# A minibinder on the helical face of a histidine kinase domain

The binder covered a mostly helical surface of its target, a Bacteroidota protein containing a signal transduction histidine kinase dimerisation/phosphoacceptor domain. This surface ran from a cluster of charged residues, through a polar stretch and a leucine–alanine patch, to a phenylalanine flanked by glutamates.

Target sequence: MATEEQQSLQGDGDFLKLRHDIRNQLSNIQLALAGLEFECDQTNEDLALYLSSIAESAKRIDKLLADHK

Starting binder, 94 residues: SDDEIARQVVEIRVNVTIEPLSEDVYRVKILVEIVLRSGTVRVLYDEEMIVTDNLIKVILKLGKLRILVAINLITGGVLARAKGSNAKIIVRVQ

Predicted complex (target, then binder):
Amino acid sequence: MATEEQQSLQGDGDFLKLRHDIRNQLSNIQLALAGLEFECDQTNEDLALYLSSIAESAKRIDKLLADHK
Amino acid sequence: SDDEIARQVVEIRVNVTIEPLSEDVYRVKILVEIVLRSGTVRVLYDEEMIVTDNLIKVILKLGKLRILVAINLITGGVLARAKGSNAKIIVRVQ
């Protein structure tokens, strides 16, 4: 417990790299979702809902990481 | 008409310039040109923007022709797709 707090304070550079790497993967997911939304016929209401739900979750995760200090 | 023009498109050129200004802030230039069967080149989209996101998505329409340009600003990866045309897509990123 104390080690994790000390590592957090001393490991800010490591967390920034992890944050960057995770945000990169989220951006790749959002890129793929943009492609899927573009390619898929949006008249399928279930598919459209699944795609938009995944996209929104990815965006919210990215915002949490972007706002984390 | 836009559909008549779209049927004559043989090539779509996407030029993207990404300049990191600071952490999470980018200057992005996006130029999309279409090349017609006649050889004529027309600009369909020409914008420069400063953004704080990690992704840009642009959807362009010309009649039944639809073009997606999506950019991962962290890696510089660009996804370019087209529907409603047999035109080839050429992407340049710098």
């Amino acid at each position: 417990m104390a080690t994790e707090e000390q590592q957090s304070l001393q490991g800010d550079g490591d967390f920034l790299k992890l944050r960057h790497d995770i945000r990169n993967q989220l951006s790749n997911i959002q890129l793929a979702l943009a492609g899927l939304e573009f390619e898929c016929d949006q008249t399928n209401e279930d598919l459209a809902l699944y795609l938009s739900s995944i996209a929104e979750s990815a965006k919210r995760i990215d915002k949490l990481l972007a706002d984390h200090k | 008409s836009d559909d008549e023009i779209a049927r004559q498109v043989v090539e779509i050129r996407v030029n993207v310039t990404i300049e990191p200004l600071s952490e999470d802030v980018y200057r992005v230039k996006i130029l999309v040109e279409i090349v017609l069967r006649s050889g004529t080149v027309r600009v369909l989209y020409d914008e420069e923007m400063i953004v704080t996101d990690n992704l840009i998505k642009v959807i362009l329409k010309l009649g039944k022709l639809r073009i997606l340009v999506a950019i991962n600003l962290i890696t510089g990866g660009v996804l370019a797709r087209a529907k409603g045309s047999n035109a080839k897509i050429i992407v340049r990123v710098q």

At the start, binder loops met the end carrying target R19, R23 and D62. Binder strands crossed the middle, around target N28, L31 and A34, and reached target E37, F38 and E39. All structures and all shifts in binding described here were predicted by computation, and none was checked by measurement. Each design was built from, and compared with, the best one so far, called the template. Every change refers to a binder residue.

## 1. L68→Y

Status of L68→Y: predicted affinity diminished versus the template. Binder L68, on strand 5, had rested against target F38. With tyrosine, the binder could not be placed reliably, so the new contacts were unknown. The larger, more polar ring may have fitted poorly beside the phenylalanine.

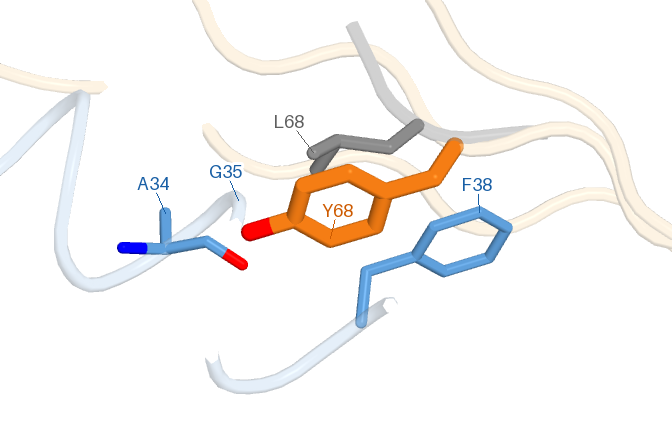
L68→Y near target A34, G35 and F38, with the old side chain gray, the new one orange and target residues blue. The close-ups each come from a single predicted structure, whose polar contacts are dashed; a bond that most other predictions lack is treated as absent in the text.

## 2. R66→M and K83→V

Together, R66→M and K83→V were expected to weaken binding greatly. Both original residues had touched target F38, and binder K83 had also hydrogen-bonded to the backbone of target F38 and E39. No dependable complex emerged, and this design alone could not divide the loss between the changes.

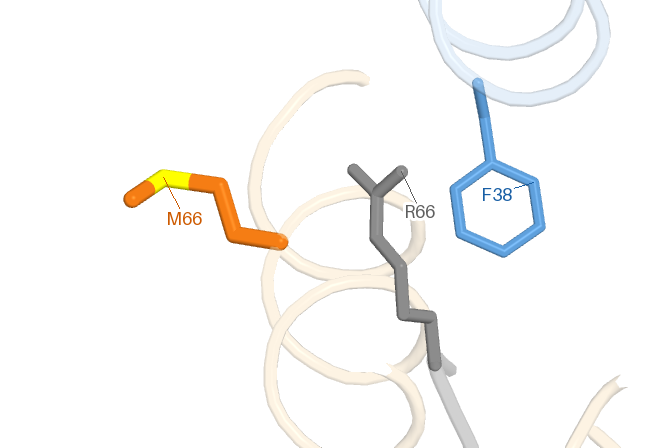
R66→M beside target F38, with the variant laid onto the template's pose.

## 3. A70→M

The binder bearing A70→M was predicted to engage the target far less tightly than the template did. Binder A70, on strand 5, had only grazed target L31 and A34. The variant's position was uncertain, but methionine plausibly needed more room than existed between strand and helix. A light contact need not mean an empty pocket.

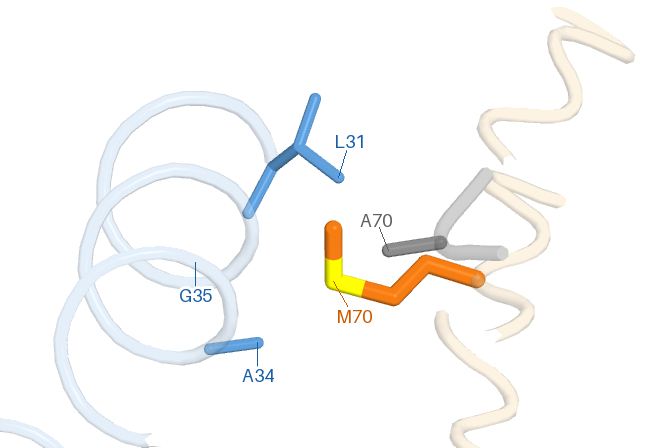
A70→M near target L31, A34 and G35.

## 4. K83→Y

For the K83→Y variant, computed affinity fell relative to the template. On strand 6, tyrosine still touched target F38 but lost lysine's backbone hydrogen bonds and its contact with target E39. A new salt bridge from binder D24 to target K69 did not compensate. A rigid ring may have suited this helix end less well than a flexible chain.

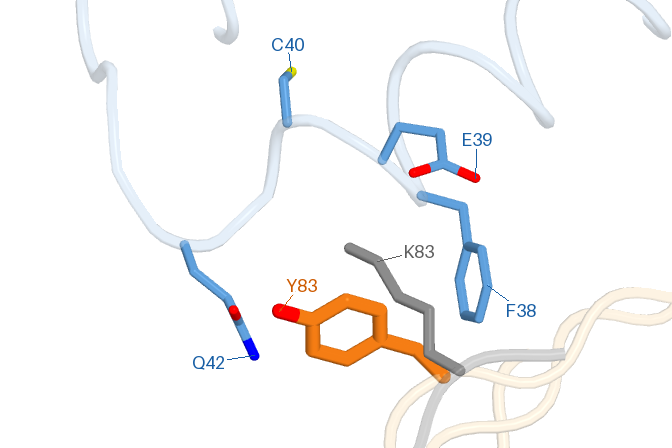
K83→Y near target F38, E39, C40 and Q42.

## 5. R66→L

R66→L was flagged by the prediction as probably much looser than the template. Binder R66, on strand 5, had lain against target F38, and leucine gave no trustworthy arrangement. Arginine can lay its flat, positive tip on an aromatic ring, so reach or charge may have mattered more than hydrophobicity.

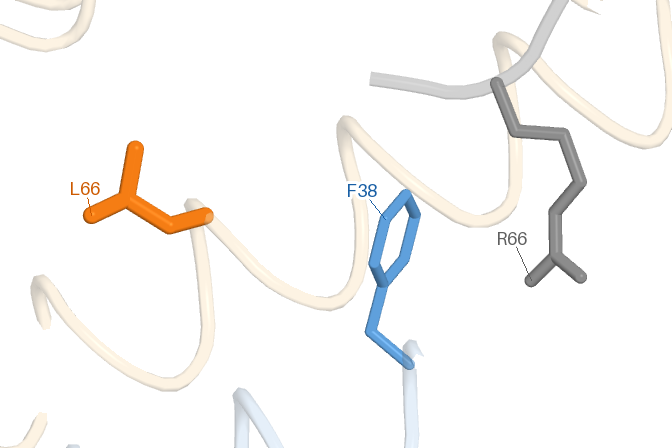
R66→L beside target F38, with the variant superimposed on the template's pose.

## 6. I71→M

Status of I71→M: predicted affinity roughly retained, and the template stayed unchanged. Both side chains at this strand 5 position merely brushed target L31, which suggested that neither contributed much to the interface.

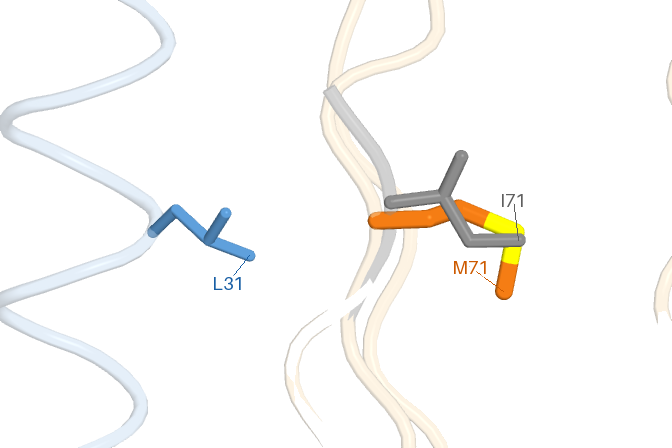
I71→M near target L31.

## 7. K57→I

K57→I was expected to weaken binding sharply. Binder K57, on strand 4, had leaned on target A34 and formed a salt bridge with target E37. Lysine suits such a pair because it has a hydrocarbon stem and a charged tip. Isoleucine offers only hydrocarbon, which may explain why no convincing complex was found.

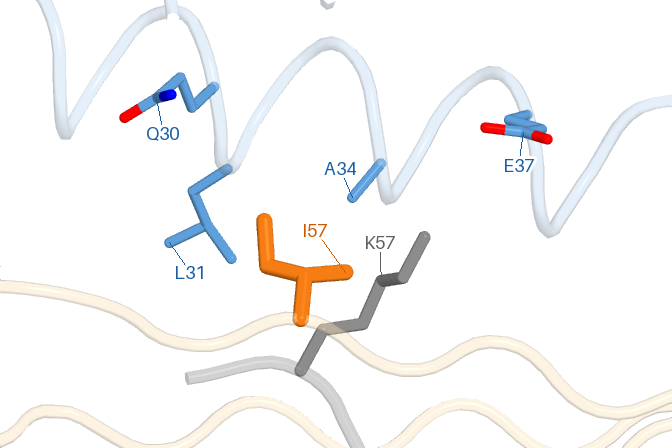
K57→I near target Q30, L31, A34 and E37.

## 8. R66→I and K83→R

The binder bearing R66→I and K83→R was modelled as engaging the target far less tightly than the template did. Both positions had bordered target F38, and their new contacts could not be established. Keeping a positive charge at binder position 83 was not enough. Given design 5, the loss of binder R66 was the likelier cause, although neither change was tested alone.

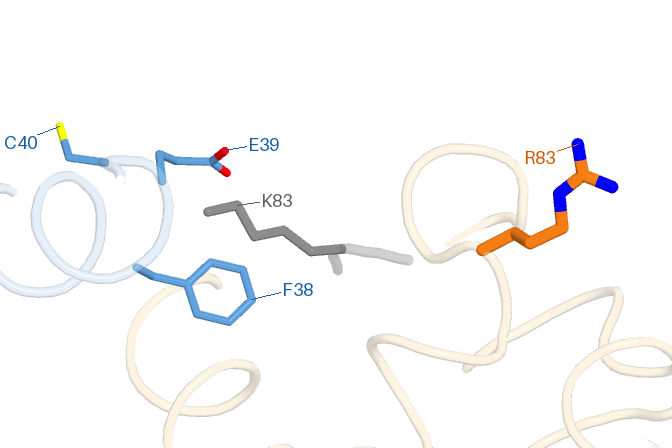
K83→R near target F38, E39 and C40, with the variant laid onto the template's pose.

## 9. N54→E and L55→I

For the variant with N54→E and L55→I, predicted affinity fell. Binder loop residue N54 had hydrogen-bonded with target R23, S27 and D62. Glutamate lost those bonds and put a negative charge near target D62. On strand 4, binder I55 kept leucine's contact with target Q30 but not L31. Charge repulsion was a plausible cause, though the changes were not separated.

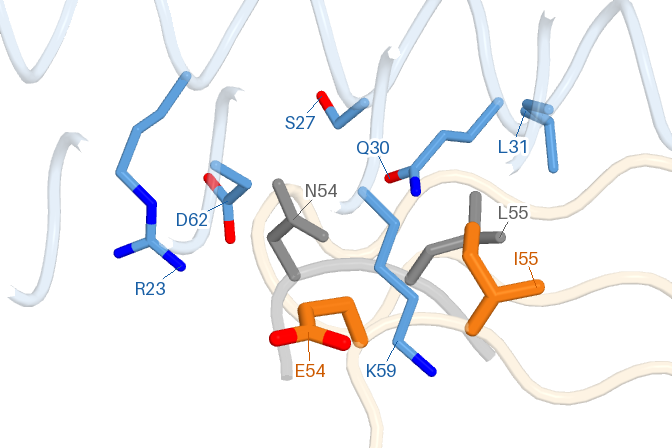
N54→E and L55→I near target R23, S27, Q30, L31 and D62.

## 10. I67→W and L68→D

The pair I67→W and L68→D was flagged as probably far looser than the template in the prediction. On strand 5, binder I67 had skimmed target F38, while binder L68 had pressed against it. The variant had no reliable placement. An acid beside that ring could be costly, but so could tryptophan's bulk.

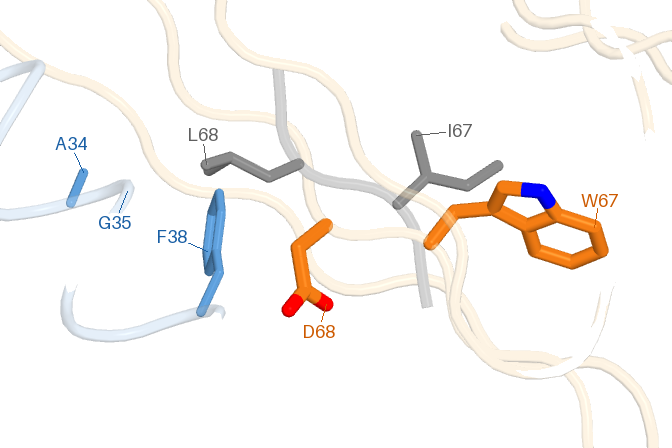
I67→W and L68→D near target A34, G35 and F38.

## 11. K57→G

Status of K57→G: computed affinity greatly diminished, with no credible bound structure. Glycine left no side chain to reach target A34 or E37, and it can also destabilise a strand. Together with design 7, this pointed to a need for lysine's length and charge.

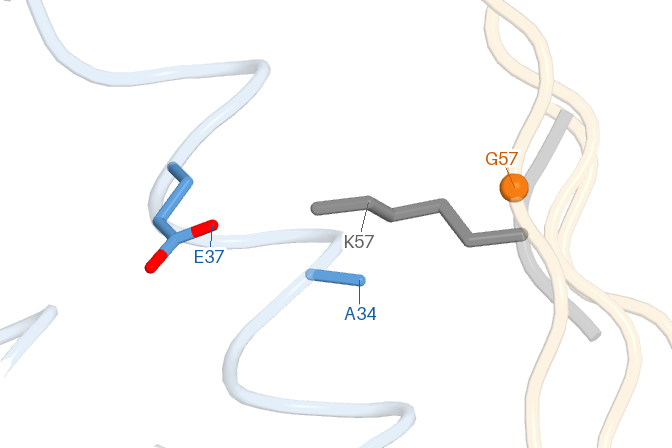
K57→G near target A34 and E37.

## 12. L79→E

L79→E was expected to weaken binding. Binder L79, on strand 6, had made a hydrophobic contact with target L31. The new geometry was unresolved, but a carboxylate there would probably have had to shed water without finding a polar partner in the leucine.

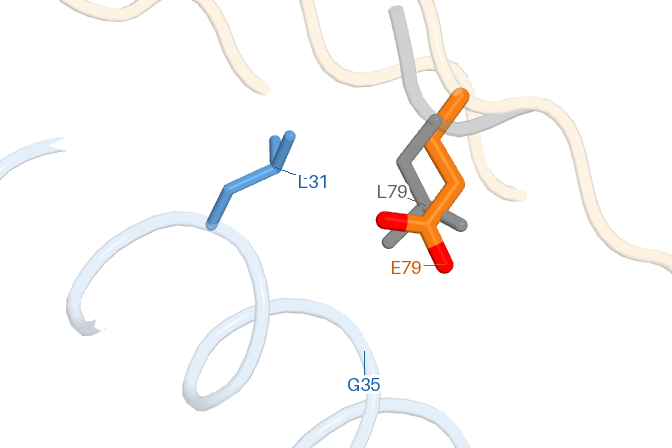
L79→E near target L31 and G35.

## 13. T75→S

The binder bearing T75→S was predicted to engage the target more tightly than the template did, and it became the new template. Threonine in this binder loop had lightly touched target N24, and serine grazed both target N24 and N28. Nearby, binder N72 gained a hydrogen bond to the backbone of target N24. Removing a methyl group may have let this region settle closer.

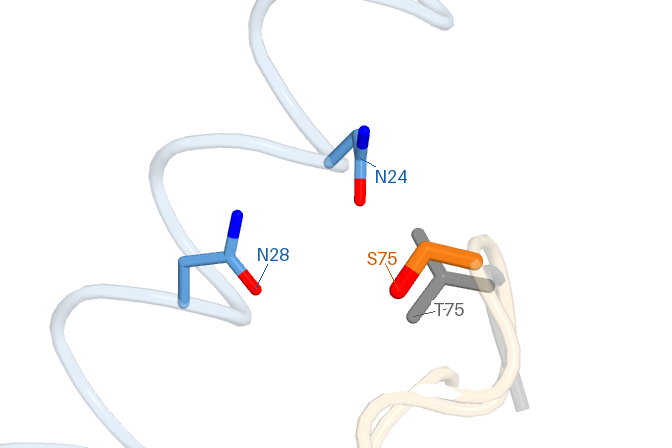
T75→S near target N24 and N28.

## 14. S75→F

For the S75→F variant, modelled affinity fell relative to the new template. Phenylalanine made fuller contact with target N24 than serine had, but binder N72 lost its bond to that residue's backbone. As in design 13, a small side chain here seemed to help a neighbour make its hydrogen bond.

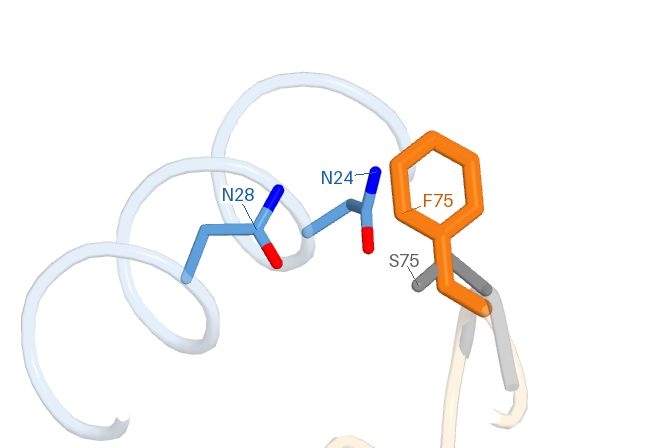
S75→F near target N24 and N28.

## 15. G77→N

The prediction flagged G77→N as probably tighter than the template, and it was carried forward with T75→S. Binder G77, on strand 6, had scarcely reached target L31. Asparagine formed a hydrogen bond with target N28, a likely source of the gain, since amide side chains can both donate and accept such bonds.

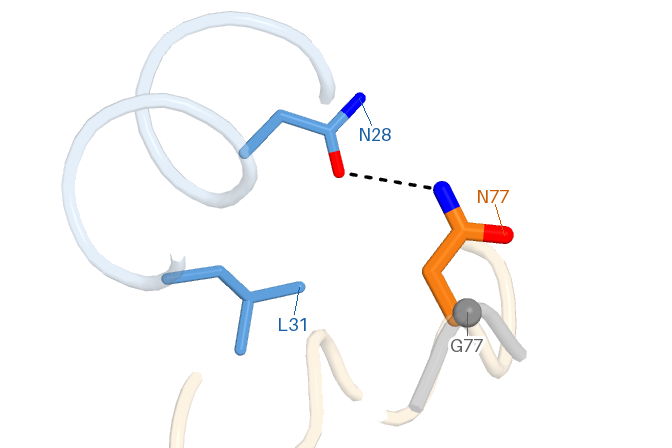
G77→N near target N28 and L31.

## 16. D24→W and L55→F

D24→W with L55→F was expected to improve binding, and both changes joined the template. Binder loop residue D24 had formed a salt bridge with target R23. Tryptophan instead spread across target R19, R23, L65, A66 and K69. Arginine and lysine have long hydrocarbon stems, so even a charged patch can accommodate a broad ring.

Binder F55 touched target Q30 but lost leucine's contact with target L31. Binder E23 gave up salt bridges with target R23 and K69, while its backbone gained a hydrogen bond to that arginine. Binder N54 bonded to the backbone of target R23, and binder D53 came near the like-charged target D62. This design alone could not apportion the net gain.

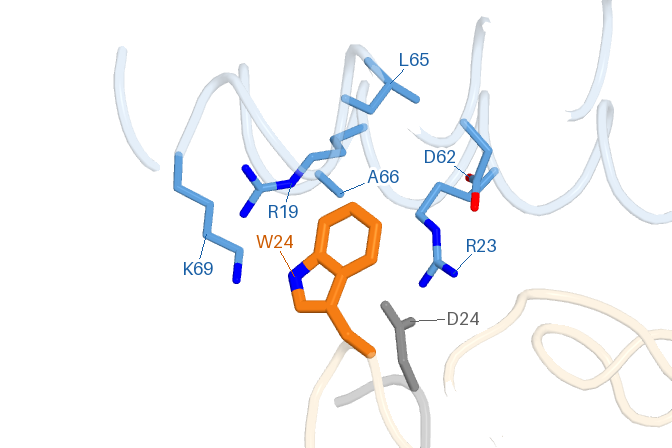
D24→W near target R19, R23, L65, A66 and K69.

## 17. I59→K

Status of I59→K: predicted affinity about the same, and the change was not kept. Binder I59, on strand 4, had made no consistent contact, whereas lysine formed a salt bridge with target E37. That glutamate already paired with binder K57, so a second partner may have added little.

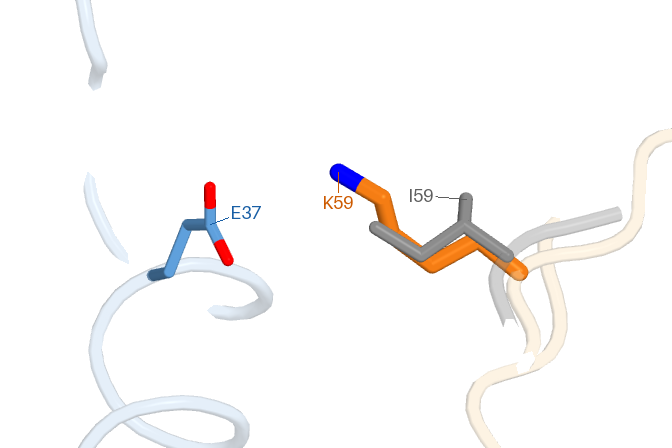
I59→K near target E37.

## 18. F55→L

The binder bearing F55→L was predicted to engage the target less tightly than the template did. Leucine regained contact with target L31, and binder N54 bonded to target D62 in place of the target R23 backbone. However, binder L68 lost its packing against target A34, as did binder A70 against target L31. This reversal isolated a benefit of phenylalanine alongside binder W24, perhaps through how the whole sheet was seated.

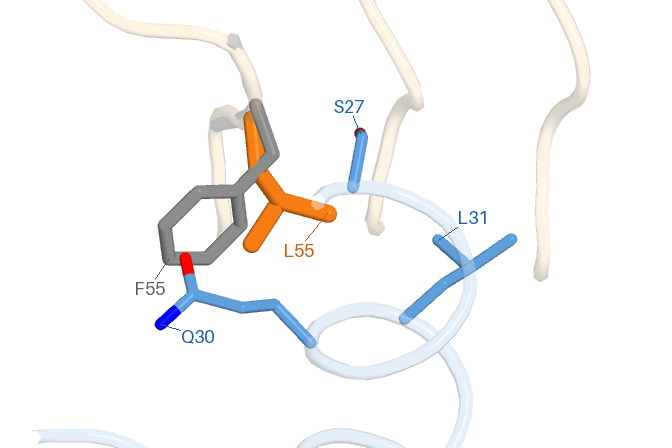
F55→L near target S27, Q30 and L31.

## 19. I67→N and K83→M

For the variant with I67→N and K83→M, computed affinity stayed about level, so the template stood. Binder position 67 still only skimmed target F38. Methionine kept contact with that ring but lost lysine's hydrogen bonds and its contact with target E39, and binder K57 stopped resting on target A34. Unless I67→N compensated, those bonds were dispensable in this template.

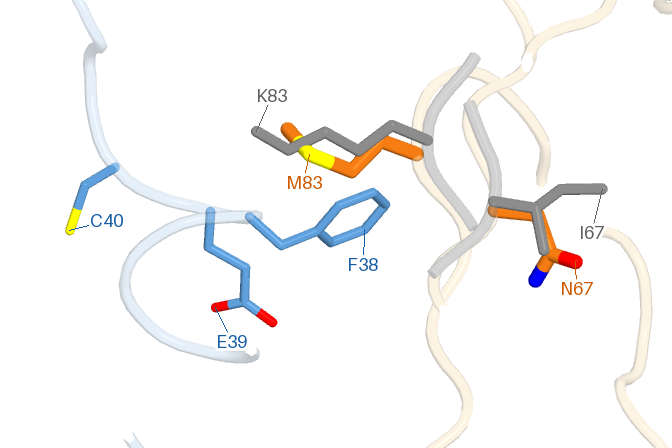
I67→N and K83→M near target F38, E39 and C40.

## The resulting design

Design 16 was the best overall. It carried D24→W, L55→F, T75→S and G77→N, had a confidently modelled interface, and was predicted to bind far better than the start.

Final sequence: SDDEIARQVVEIRVNVTIEPLSEWVYRVKILVEIVLRSGTVRVLYDEEMIVTDNFIKVILKLGKLRILVAINLISGNVLARAKGSNAKIIVRVQ

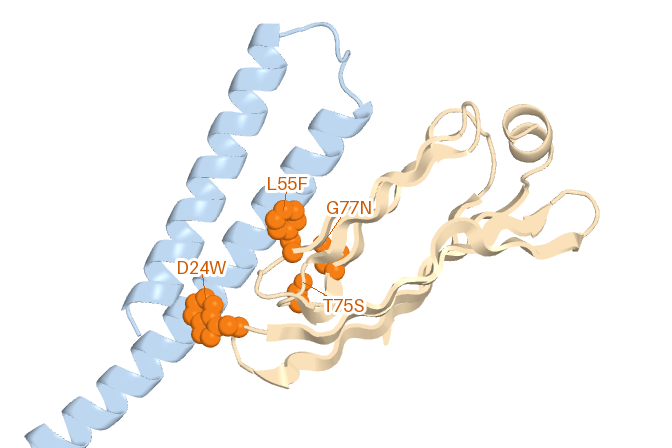
The whole final complex, with the target pale blue, the binder pale orange and side chains that differ from the start as orange spheres.

## What this target wants from a binder

Around target E37, F38 and E39, the predictions favored long, positive side chains at binder K57 and R66, with leucine at binder position 68. Binder R81 touched target F38 and paired with target E39, but was never varied. Binder position 83 appeared to suit a flexible chain, lysine or possibly methionine, better than tyrosine.

In the middle, they favored a small binder A70 and a hydrophobic binder L79 against target L31, with an aromatic binder F55 on target Q30. Binder N72, also never varied, hydrogen-bonded to target N24, S27 and N28, and was best accompanied by a small binder S75 and the amide of binder N77. Near target R19 and R23, the favored design used binder W24 and I74 for packing and binder N54 for hydrogen bonding, although tryptophan's separate contribution was not established.

The predictions argued against bulk at binder positions 70 and 75, tyrosine at 68, and shorter, uncharged replacements at 57 or 66. They also disfavored an acid facing target L31 and, less certainly, new acids beside target F38 or D62. An added contact was not enough by itself, and each change had to be judged along with the contacts its neighbours kept or lost.